# Side-chain swaps in an antibody Fv against an HTH cro/C1-type protein

The target was an HTH cro/C1-type domain-containing protein from Capnocytophaga.

Target sequence: MISRIYLTFAIRNETKKKQSSEIKIKAKRKMRVVKIKNEVLEKLKEDERAIAHLFLKTNVPITTLKRWITANDEKLTMYGVLLAISEITQTEITEIVEIEES

Starting Fv: VH: QVQLVQSGAEVKKPGASVKVSCKASGYNFAYRFINWVRQAPGQGLEWMGWIFPGSGSTNYAQKVQGRVTMTADTSTSTAYMDLRSLRSDDTAVYYCARFLPLIRTSSSSDADVWGQGTTVTVSS VL: DIVMTQTPLSLSVTPGQPASISCKSSQSLVRGKGYSSLYWYLQKPGQPPQLLIYEVSNRASGVPDRFSGSGSGTDFTLKISRVEAEDVGIYYCMQRSYLPATFGQGTKVEIK

Predicted structure:
């Protein structure tokens, strides 16, 4: 679940040591990113209590949280932020996130 | 099915403490708030506070702030409400409840769930 | 704290007749884009409360369609189109728009 996020970043870093032919193979792969489901983002935008809760739990300024939510910023998937979202929505993290290919 | 099962009735003297338990089953206890609500005899419902078991985060009603401690043990799926310095007006039925989430998603269409209630009598 | 005021406090209804219960809040329950966290509960004799209506007008699972909720801002209404014997009990409104959550004082519904 959350370990897949860290594994994804580790995999990207480990490929840096390969030769030029392997670089060509790697360049054909799409990037996979973890994002907050749009349904969840819309619910967070709608309720001022959700944003206040996120501020109290994460110490991220409200204006920054609003900007992240509007853009579905990858910083919303930082573990501390995901835990705060999980708490206010009372939803398991696996039901909050989805994998996108960019 | 989802259940909340509470500990049995208690009789206490003023100044004592009481600890009511609420054992959850049928859902992931760590991810849902447990609310505590009490009802004095012949009276309405009064919200006392909530706990989020996964983090231990709590919020208490001002009327009981300083006298109440809510805790949760995720290894046993049990929430506890400890009310100290009991007074005769603390005589009530105490409920634990899992309310619908305030921020609901398509995965959160579930029911309100209440424990059966625990009668606490405080008498001199 | 938001005070929730119910009227009437007691209601005696002939079976099959409609009933209407009013709930008024001391300040608007609207948060964000028109969101009102207003709930209706029925407490039958000897039982814990059970949820009837959530977020003003949505029936909880298993609740008969003779129950309906409406309202906005500070004024909310629960209607029972045809009261049945099983509807006897005390009805409470509750708000969760602001902490602490607060309940109305209750409306006792009885059959004549």
């Amino acid at each position: 679940m959350i370990s897949r996020i860290y594994l994804t970043f580790a995999i990207r870093n480990e490929t840096k040591k390969k030769q030029s032919s392997e670089i060509k193979i790697k360049a054909k792969r799409k990037m996979r990113v973890v994002k907050i489901k749009n349904e969840v983002l819309e619910k967070l935008k709608e309720d001022e209590r959700a944003i206040a809760h996120l501020f109290l739990k994460t110490n991220v300024p409200i204006t920054t949280l609003k900007r992240w939510i509007t853009a579905n910023d990858e910083k919303l998937t930082m573990y501390g932020v995901l835990l705060a979202i999980s708490e206010i929505t009372q939803t398991e993290i696996t039901e909050i996130v989805e994998i996108e290919e960019s | 099915q989802v259940q909340l099962v509470q500990s049995g009735a208690e009789v206490k003297k003023p100044g004592a403490s009481v600890k009511v338990s609420c054992k959850a089953s049928g859902y992931n206890f760590a991810y849902r708030f447990i609310n505590w609500v009490r009802q004095a005899p012949g009276q309405g419902l009064e919200w006392m506070g909530w706990i989020f078991p996964g983090s231990g985060s709590t919020n208490y009603a001002q009327k009981v702030q300083g006298r109440v401690t809510m805790t949760a043990d995720t290894s046993t799926s049990t929430a506890y409400m400890d009310l100290r310095s009991l007074r005769s007006d603390d005589t009530a039925v105490y409920y634990c409840a899992r309310f619908l989430p305030l921020i609901r998603t398509s995965s959160s269409s579930d029911a309100d769930v209440w424990g059966q209630g625990t009668t606490v009598t405080v008498s001199s | 704290d938001i005070v929730m005021t119910q009227t009437p406090l007691s209601l005696s209804v002939t079976p099959g007749q409609p009933a209407s219960i009013s709930c008024k809040s001391s300040q608007s329950l609207v948060r964000g884009k028109g969101y009102s966290s207003l709930y209706w509960y029925l407490q039958k004799p000897g039982q814990p409360p059970q949820l009837l209506i959530y977020e003003v007008s949505n029936r909880a699972s298993g609740v008969p369609d003779r129950f309906s909720g409406s309202g906005s801002g500070t004024d909310f209404t629960l209607k029972i189109s045809r009261v049945e014997a099983e509807d006897v009990g005390i009805y409470y409104c509750m708000q969760r728009s602001y902490l602490p959550a607060t309940f109305g004082q209750g409306t006792k519904v009885e059959i004549k």

All structures were computer models, and all effects on binding were predicted from them rather than measured.

## CDR-H1 and CDR-H3

The first step was H:F33->E in CDR-H1 (H: and L: mark the binder's heavy and light chains, each numbered sequentially; target residues have no prefix). Next to the starting design, the variant was predicted to bind better. The phenylalanine had rested against E87 and Q90, with a backbone hydrogen bond to Q90. Glutamate gave up E87, kept the Q90 contacts and added a side-chain hydrogen bond to Q90, a plausible source of the gain. Elsewhere, H:T105 met T89, H:S107 met E95 and L:R31 met E48. This variant became the running best.

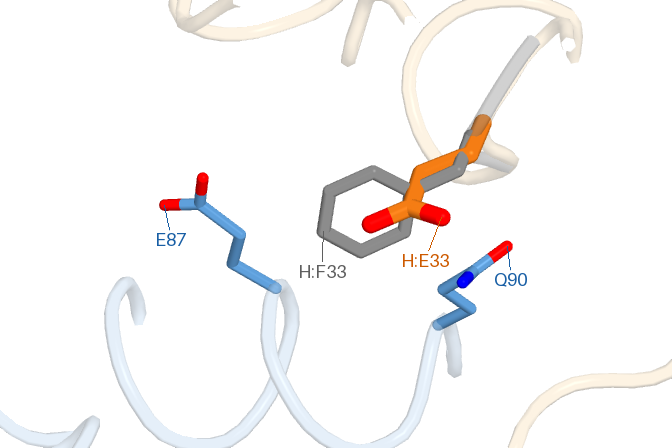
H:F33->E beside E87 and Q90, with the old side chain gray, the new one orange and target residues blue. Each close-up shows one of several predicted models, with close polar atoms joined by dashes; the discussion ignores those that don't recur across predictions.

The second step made the swap H:S109->Y in CDR-H3, giving a binder expected to bind about as avidly as the running best. Serine had made no lasting contact, and tyrosine only grazed K43, apparently too little to matter. The swap was not kept.

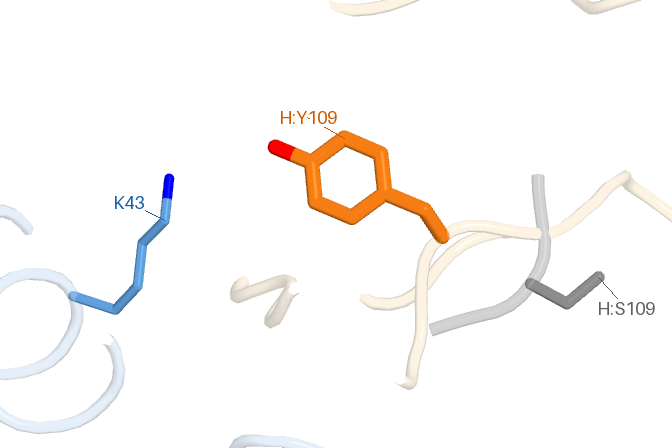
H:S109->Y with target residue K43.

With H:T105->I/H:A111->P, both in CDR-H3, the binder was expected to bind more tightly. Threonine had touched T89 and hydrogen-bonded to T91, whereas isoleucine lay against E39, V40, K43 and T89. Position H:111 had no stable target contact before or after. L:Y35 gained a hydrogen bond to the E46 backbone, while H:S106 lost its bond to E39 and H:S107 left E95. Nonpolar packing against valine and the aliphatic parts of its neighbors may have outweighed the lost bonds, but neither swap was tested alone, and proline could have influenced the loop's shape. Both were carried into the new running best.

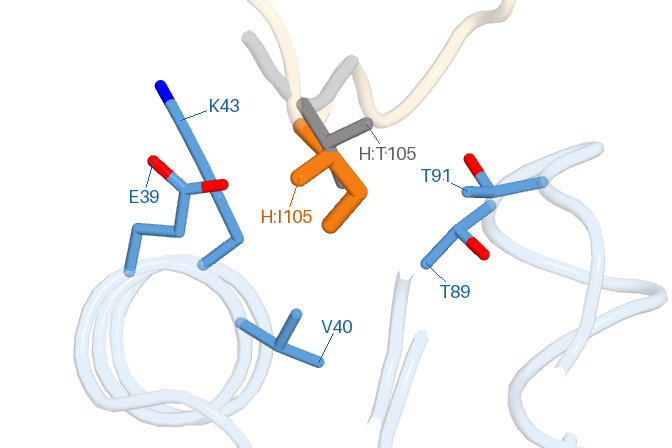
H:T105->I among target residues E39, V40, K43, T89 and T91.

## CDR-H1 and CDR-H2

Once H:E33->T was introduced, the modelled interaction weakened. Threonine still hydrogen-bonded to Q90 through backbone and side chain but no longer packed against it, suggesting that glutamate's length mattered too. H:F52 gained contact with S86, while L:G32 and L:Y35 lost hydrogen bonds to the acidic stretch E46 to E48. Glutamate was retained.

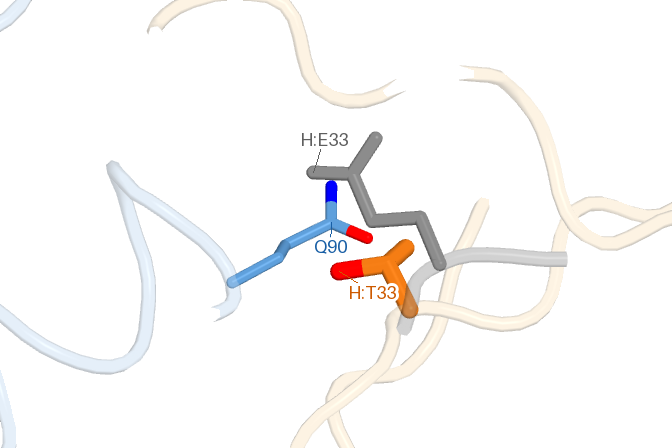
H:E33->T with target residue Q90.

Judged against the running best, the H:G54->L variant's predicted hold was neither firmer nor looser. Leucine reached L83 from a CDR-H2 position where glycine had made no persistent contact, and H:Y31 and H:F52 gained packing nearby. However, H:S57 lost its hydrogen bond to E87, and L:Y35 lost those to E46 and D47. The gains and losses may have cancelled, and the running best stood.

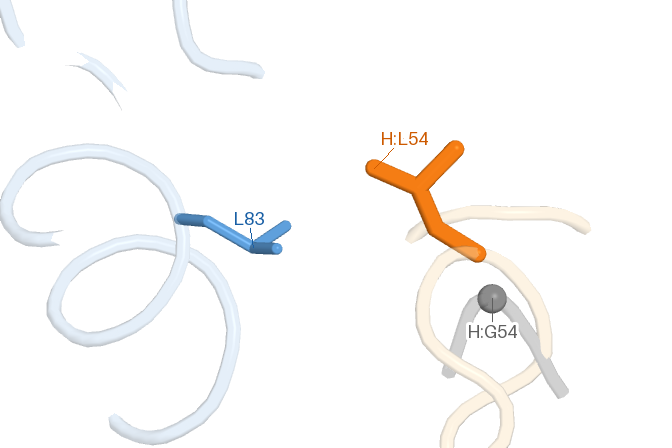
H:G54->L with target residue L83.

Next to the running best, the H:E33->R variant was predicted to bind worse. Arginine preserved the packing and backbone bond with Q90 but lacked the side-chain hydrogen bond. H:S55, L:G32 and L:Y35 also lost hydrogen bonds. Of the residues tried at H:33, only glutamate both packed against Q90 and bonded to it through its side chain, which may explain its advantage. It stayed in place.

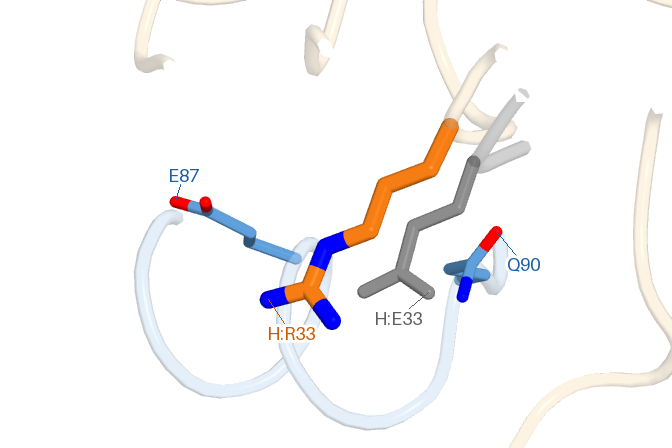
H:E33->R beside target residues E87 and Q90.

## CDR-L1 and the target stretch E46 to R49

The binder with L:R31->S/L:G32->S was expected to bind less avidly than the running best. The arginine had lain against E48 and R49, forming a salt bridge with E48 despite the nearby positive charge of R49. Serine held none of these contacts. At L:32, glycine's backbone bond to E48 gave way to serine hydrogen bonds with the backbone of E46 and E48. L:K33 and L:Y35 lost their bonds to the E46 backbone, and H:S55 its bond to E87. The missing salt bridge was a likely cost, although this step did not separate the swaps. Neither was kept.

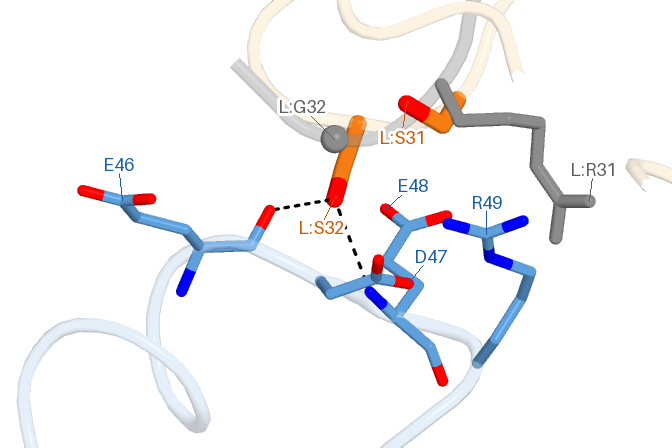
L:R31->S/L:G32->S facing target residues E46, D47, E48 and R49.

With L:G32->I/L:K33->L, the binder was expected to bind far less tightly. Isoleucine touched E48 and leucine touched E46, but the backbone hydrogen bonds that glycine and lysine had made to those residues disappeared. L:Y35 also lost its bond to E46 and its hold on D47. Nonpolar side chains probably suited this acidic stretch poorly, and replacing glycine may have restricted the loop's backbone. The pair was discarded.

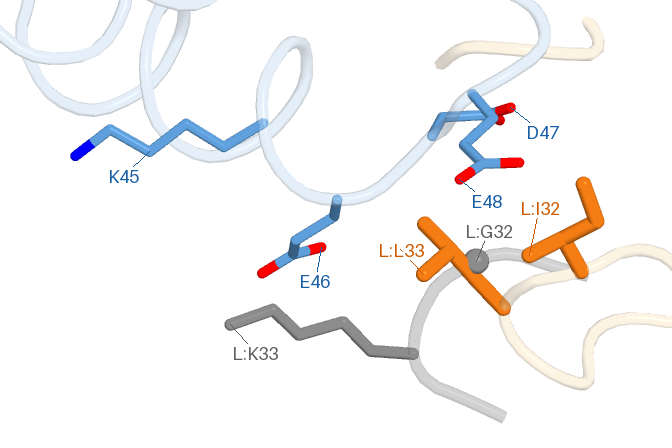
L:G32->I/L:K33->L facing target residues K45, E46, D47 and E48.

Once L:R31->S was introduced alone, the computed interaction weakened. Serine merely brushed R49 and could not replace the salt bridge to E48. Although unchanged, L:G32 lost its bond to E48 and L:K33 its contacts with E46, so the arginine appeared to help seat the surrounding loop. It was retained.

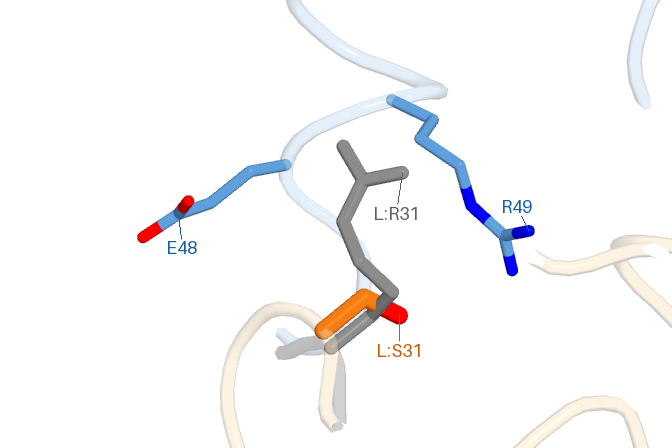
L:R31->S beside target residues E48 and R49.

Judged against the running best, the L:R31->N/L:K33->L variant's predicted hold was much looser. Asparagine only skimmed D47 and R49, and leucine lay against E46 and D47 without lysine's backbone-to-backbone bond. In CDR-H3, H:L102 lost R49 and H:I103 lost I88. Removing two positive charges opposite an acidic surface offered a reasonable explanation, and neither swap was adopted.

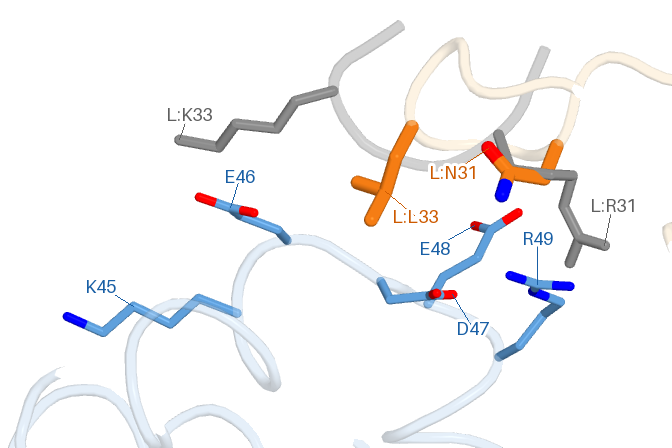
L:R31->N/L:K33->L along target residues K45 to R49.

## CDR-H3 and the surrounding loops

Next to the running best, the H:I105->W variant was predicted to bind about equally well. Tryptophan covered the same residues as isoleucine, extended to K37 and T91, and hydrogen-bonded to T91. Meanwhile, L:Y35 lost D47 and exchanged its bond to the E46 backbone for one to the side chain. The site seemed to have room for a large ring without any net benefit, so isoleucine stayed.

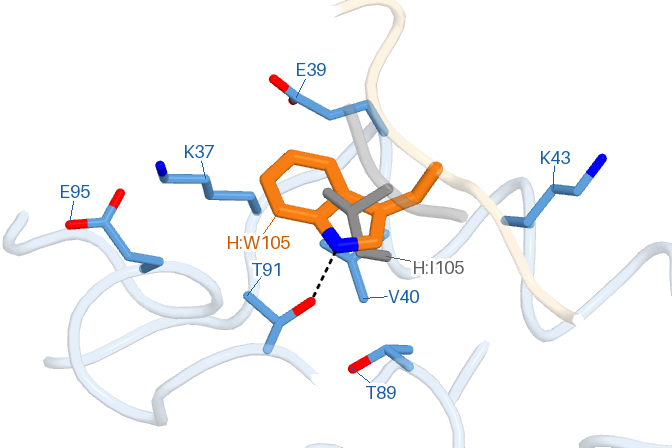
H:I105->W among target residues K37, E39, V40, K43, T89, T91 and E95.

The binder with L:G32->S/L:S97->K was expected to bind less avidly than the running best. Serine at L:32 engaged E46 in place of glycine's bond to E48, while L:97, in CDR-L3, had only marginal contact with R49 either way. L:R31 moved its salt bridge from E48 to D47, and both it and H:L102 stopped packing against R49. This rearrangement may have caused the decline, but it could not be assigned to either swap. Both were dropped.

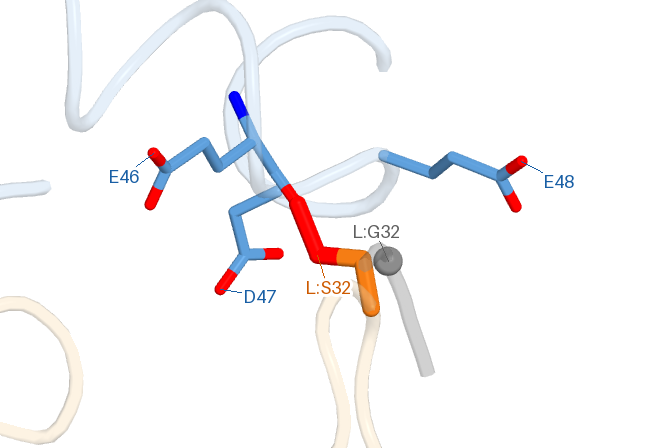
L:G32->S beside target residues E46, D47 and E48.

With H:R32->Y/H:I103->G, the binder was expected to bind far less tightly. The arginine had packed against and hydrogen-bonded to Q90, and the isoleucine had nestled among D47, R49, A50 and I88. The variant could not be placed reliably on the target, so its contacts were unknown. Glycine would presumably leave a gap where isoleucine had sat, but the share of each swap was unresolved. The running best was unchanged.

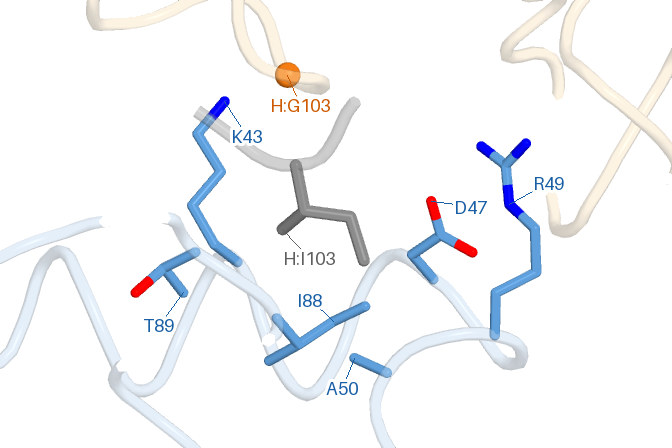
H:I103->G, superimposed on the earlier design's pose, with target residues K43, D47, R49, A50, I88 and T89.

## The heavy chain opposite E87 and E92

Once H:N28->D was introduced in CDR-H1, the modelled interaction weakened sharply. Asparagine had hydrogen-bonded to E92. Aspartate, similar in size but lacking the amide donor, instead put a negative charge beside that carboxylate, making repulsion a likely cause. In the light chain, L:G32 and L:Y35 lost hydrogen bonds, although L:Y35 found a new one to E46. Asparagine was kept.

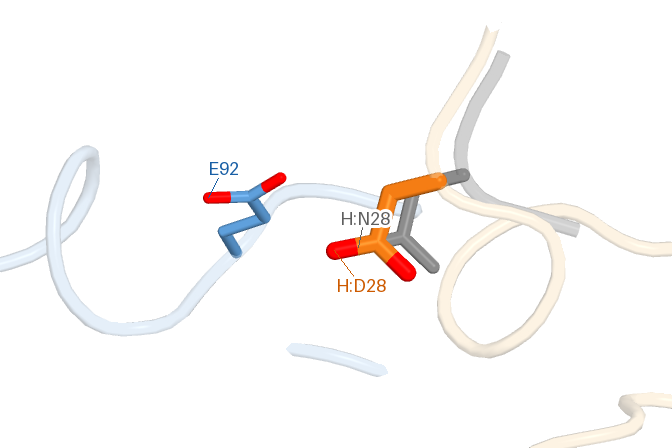
H:N28->D with target residue E92.

Judged against the running best, the H:Y31->N/H:F52->L variant's predicted hold was far looser. Tyrosine had leaned on E92 and phenylalanine on E87. No dependable arrangement of the new complex emerged, so new contacts could not explain the result. The rings may have supplied broad surfaces that the smaller side chains lacked. Neither swap was carried forward.

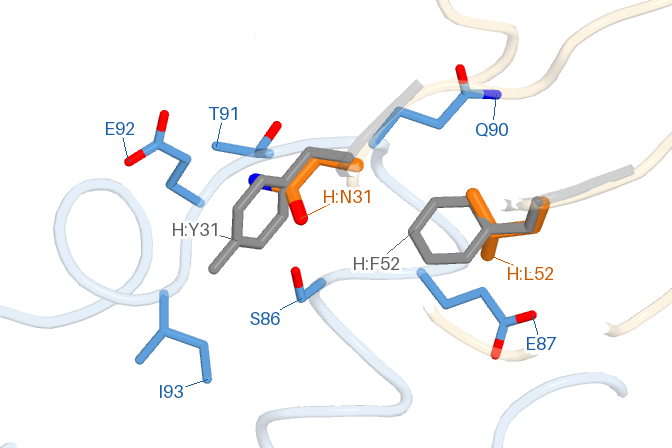
H:Y31->N/H:F52->L, superimposed on the earlier design's pose, with target residues S86, E87 and Q90 to I93.

Next to the running best, the H:Y31->R variant was predicted to bind worse. Arginine maintained the packing against E92 and added a salt bridge to it, while L:Y35 lost its bond to the E46 backbone. These contacts did not readily explain the decline, though a surface salt bridge often repays little of the cost of removing water from its charges. Tyrosine was retained.

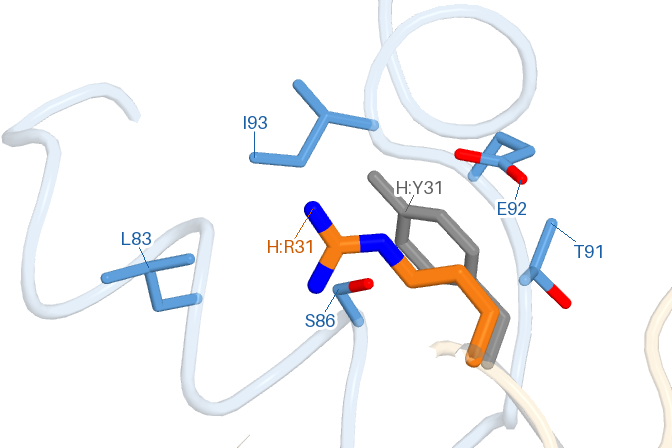
H:Y31->R among target residues L83, S86, T91, E92 and I93.

## The whole interface

The best design overall carried H:F33->E/H:T105->I/H:A111->P. It was predicted to bind far better than the starting Fv, and its interface was modelled with confidence.

Final Fv: VH: QVQLVQSGAEVKKPGASVKVSCKASGYNFAYREINWVRQAPGQGLEWMGWIFPGSGSTNYAQKVQGRVTMTADTSTSTAYMDLRSLRSDDTAVYYCARFLPLIRISSSSDPDVWGQGTTVTVSS VL: DIVMTQTPLSLSVTPGQPASISCKSSQSLVRGKGYSSLYWYLQKPGQPPQLLIYEVSNRASGVPDRFSGSGSGTDFTLKISRVEAEDVGIYYCMQRSYLPATFGQGTKVEIK

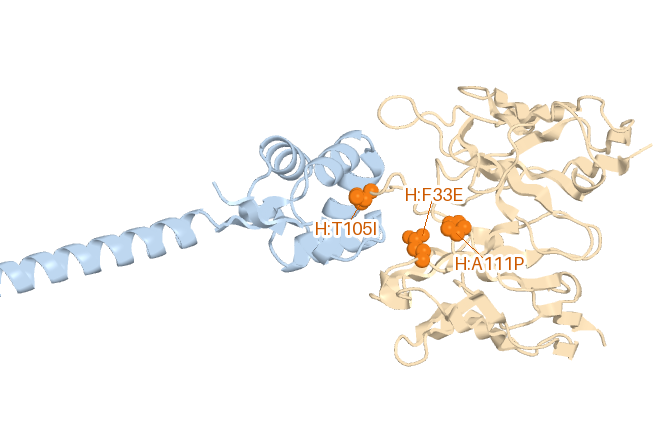
The final complex, with the target pale blue, the binder pale orange and the side chains that differ from the start as orange spheres.

Around E87 to E92, the predictions favored polar partners flanked by aromatic rings: glutamate at H:33 and arginine at H:32 for Q90, a neutral hydrogen-bond donor at H:28 for E92, and rings at H:31 and H:52. In CDR-H3, they favored nonpolar bulk at H:103, near A50 and I88, and at H:105, near V40 and T89, where isoleucine served about as well as tryptophan. Opposite E46 to E48, they favored a positively charged CDR-L1, with L:R31 forming the salt bridge and L:G32 and L:K33 supplying backbone hydrogen bonds. Support for H:R32, H:F52, H:I103, L:G32 and L:K33 came only from paired swaps.

The changes to avoid, by these predictions, were an acid at H:28, threonine or arginine at H:33, arginine at H:31, and combinations that stripped bulk from the heavy-chain contacts or put nonpolar residues at the tip of CDR-L1. Larger side chains at H:54 and H:109 brought no predicted gain.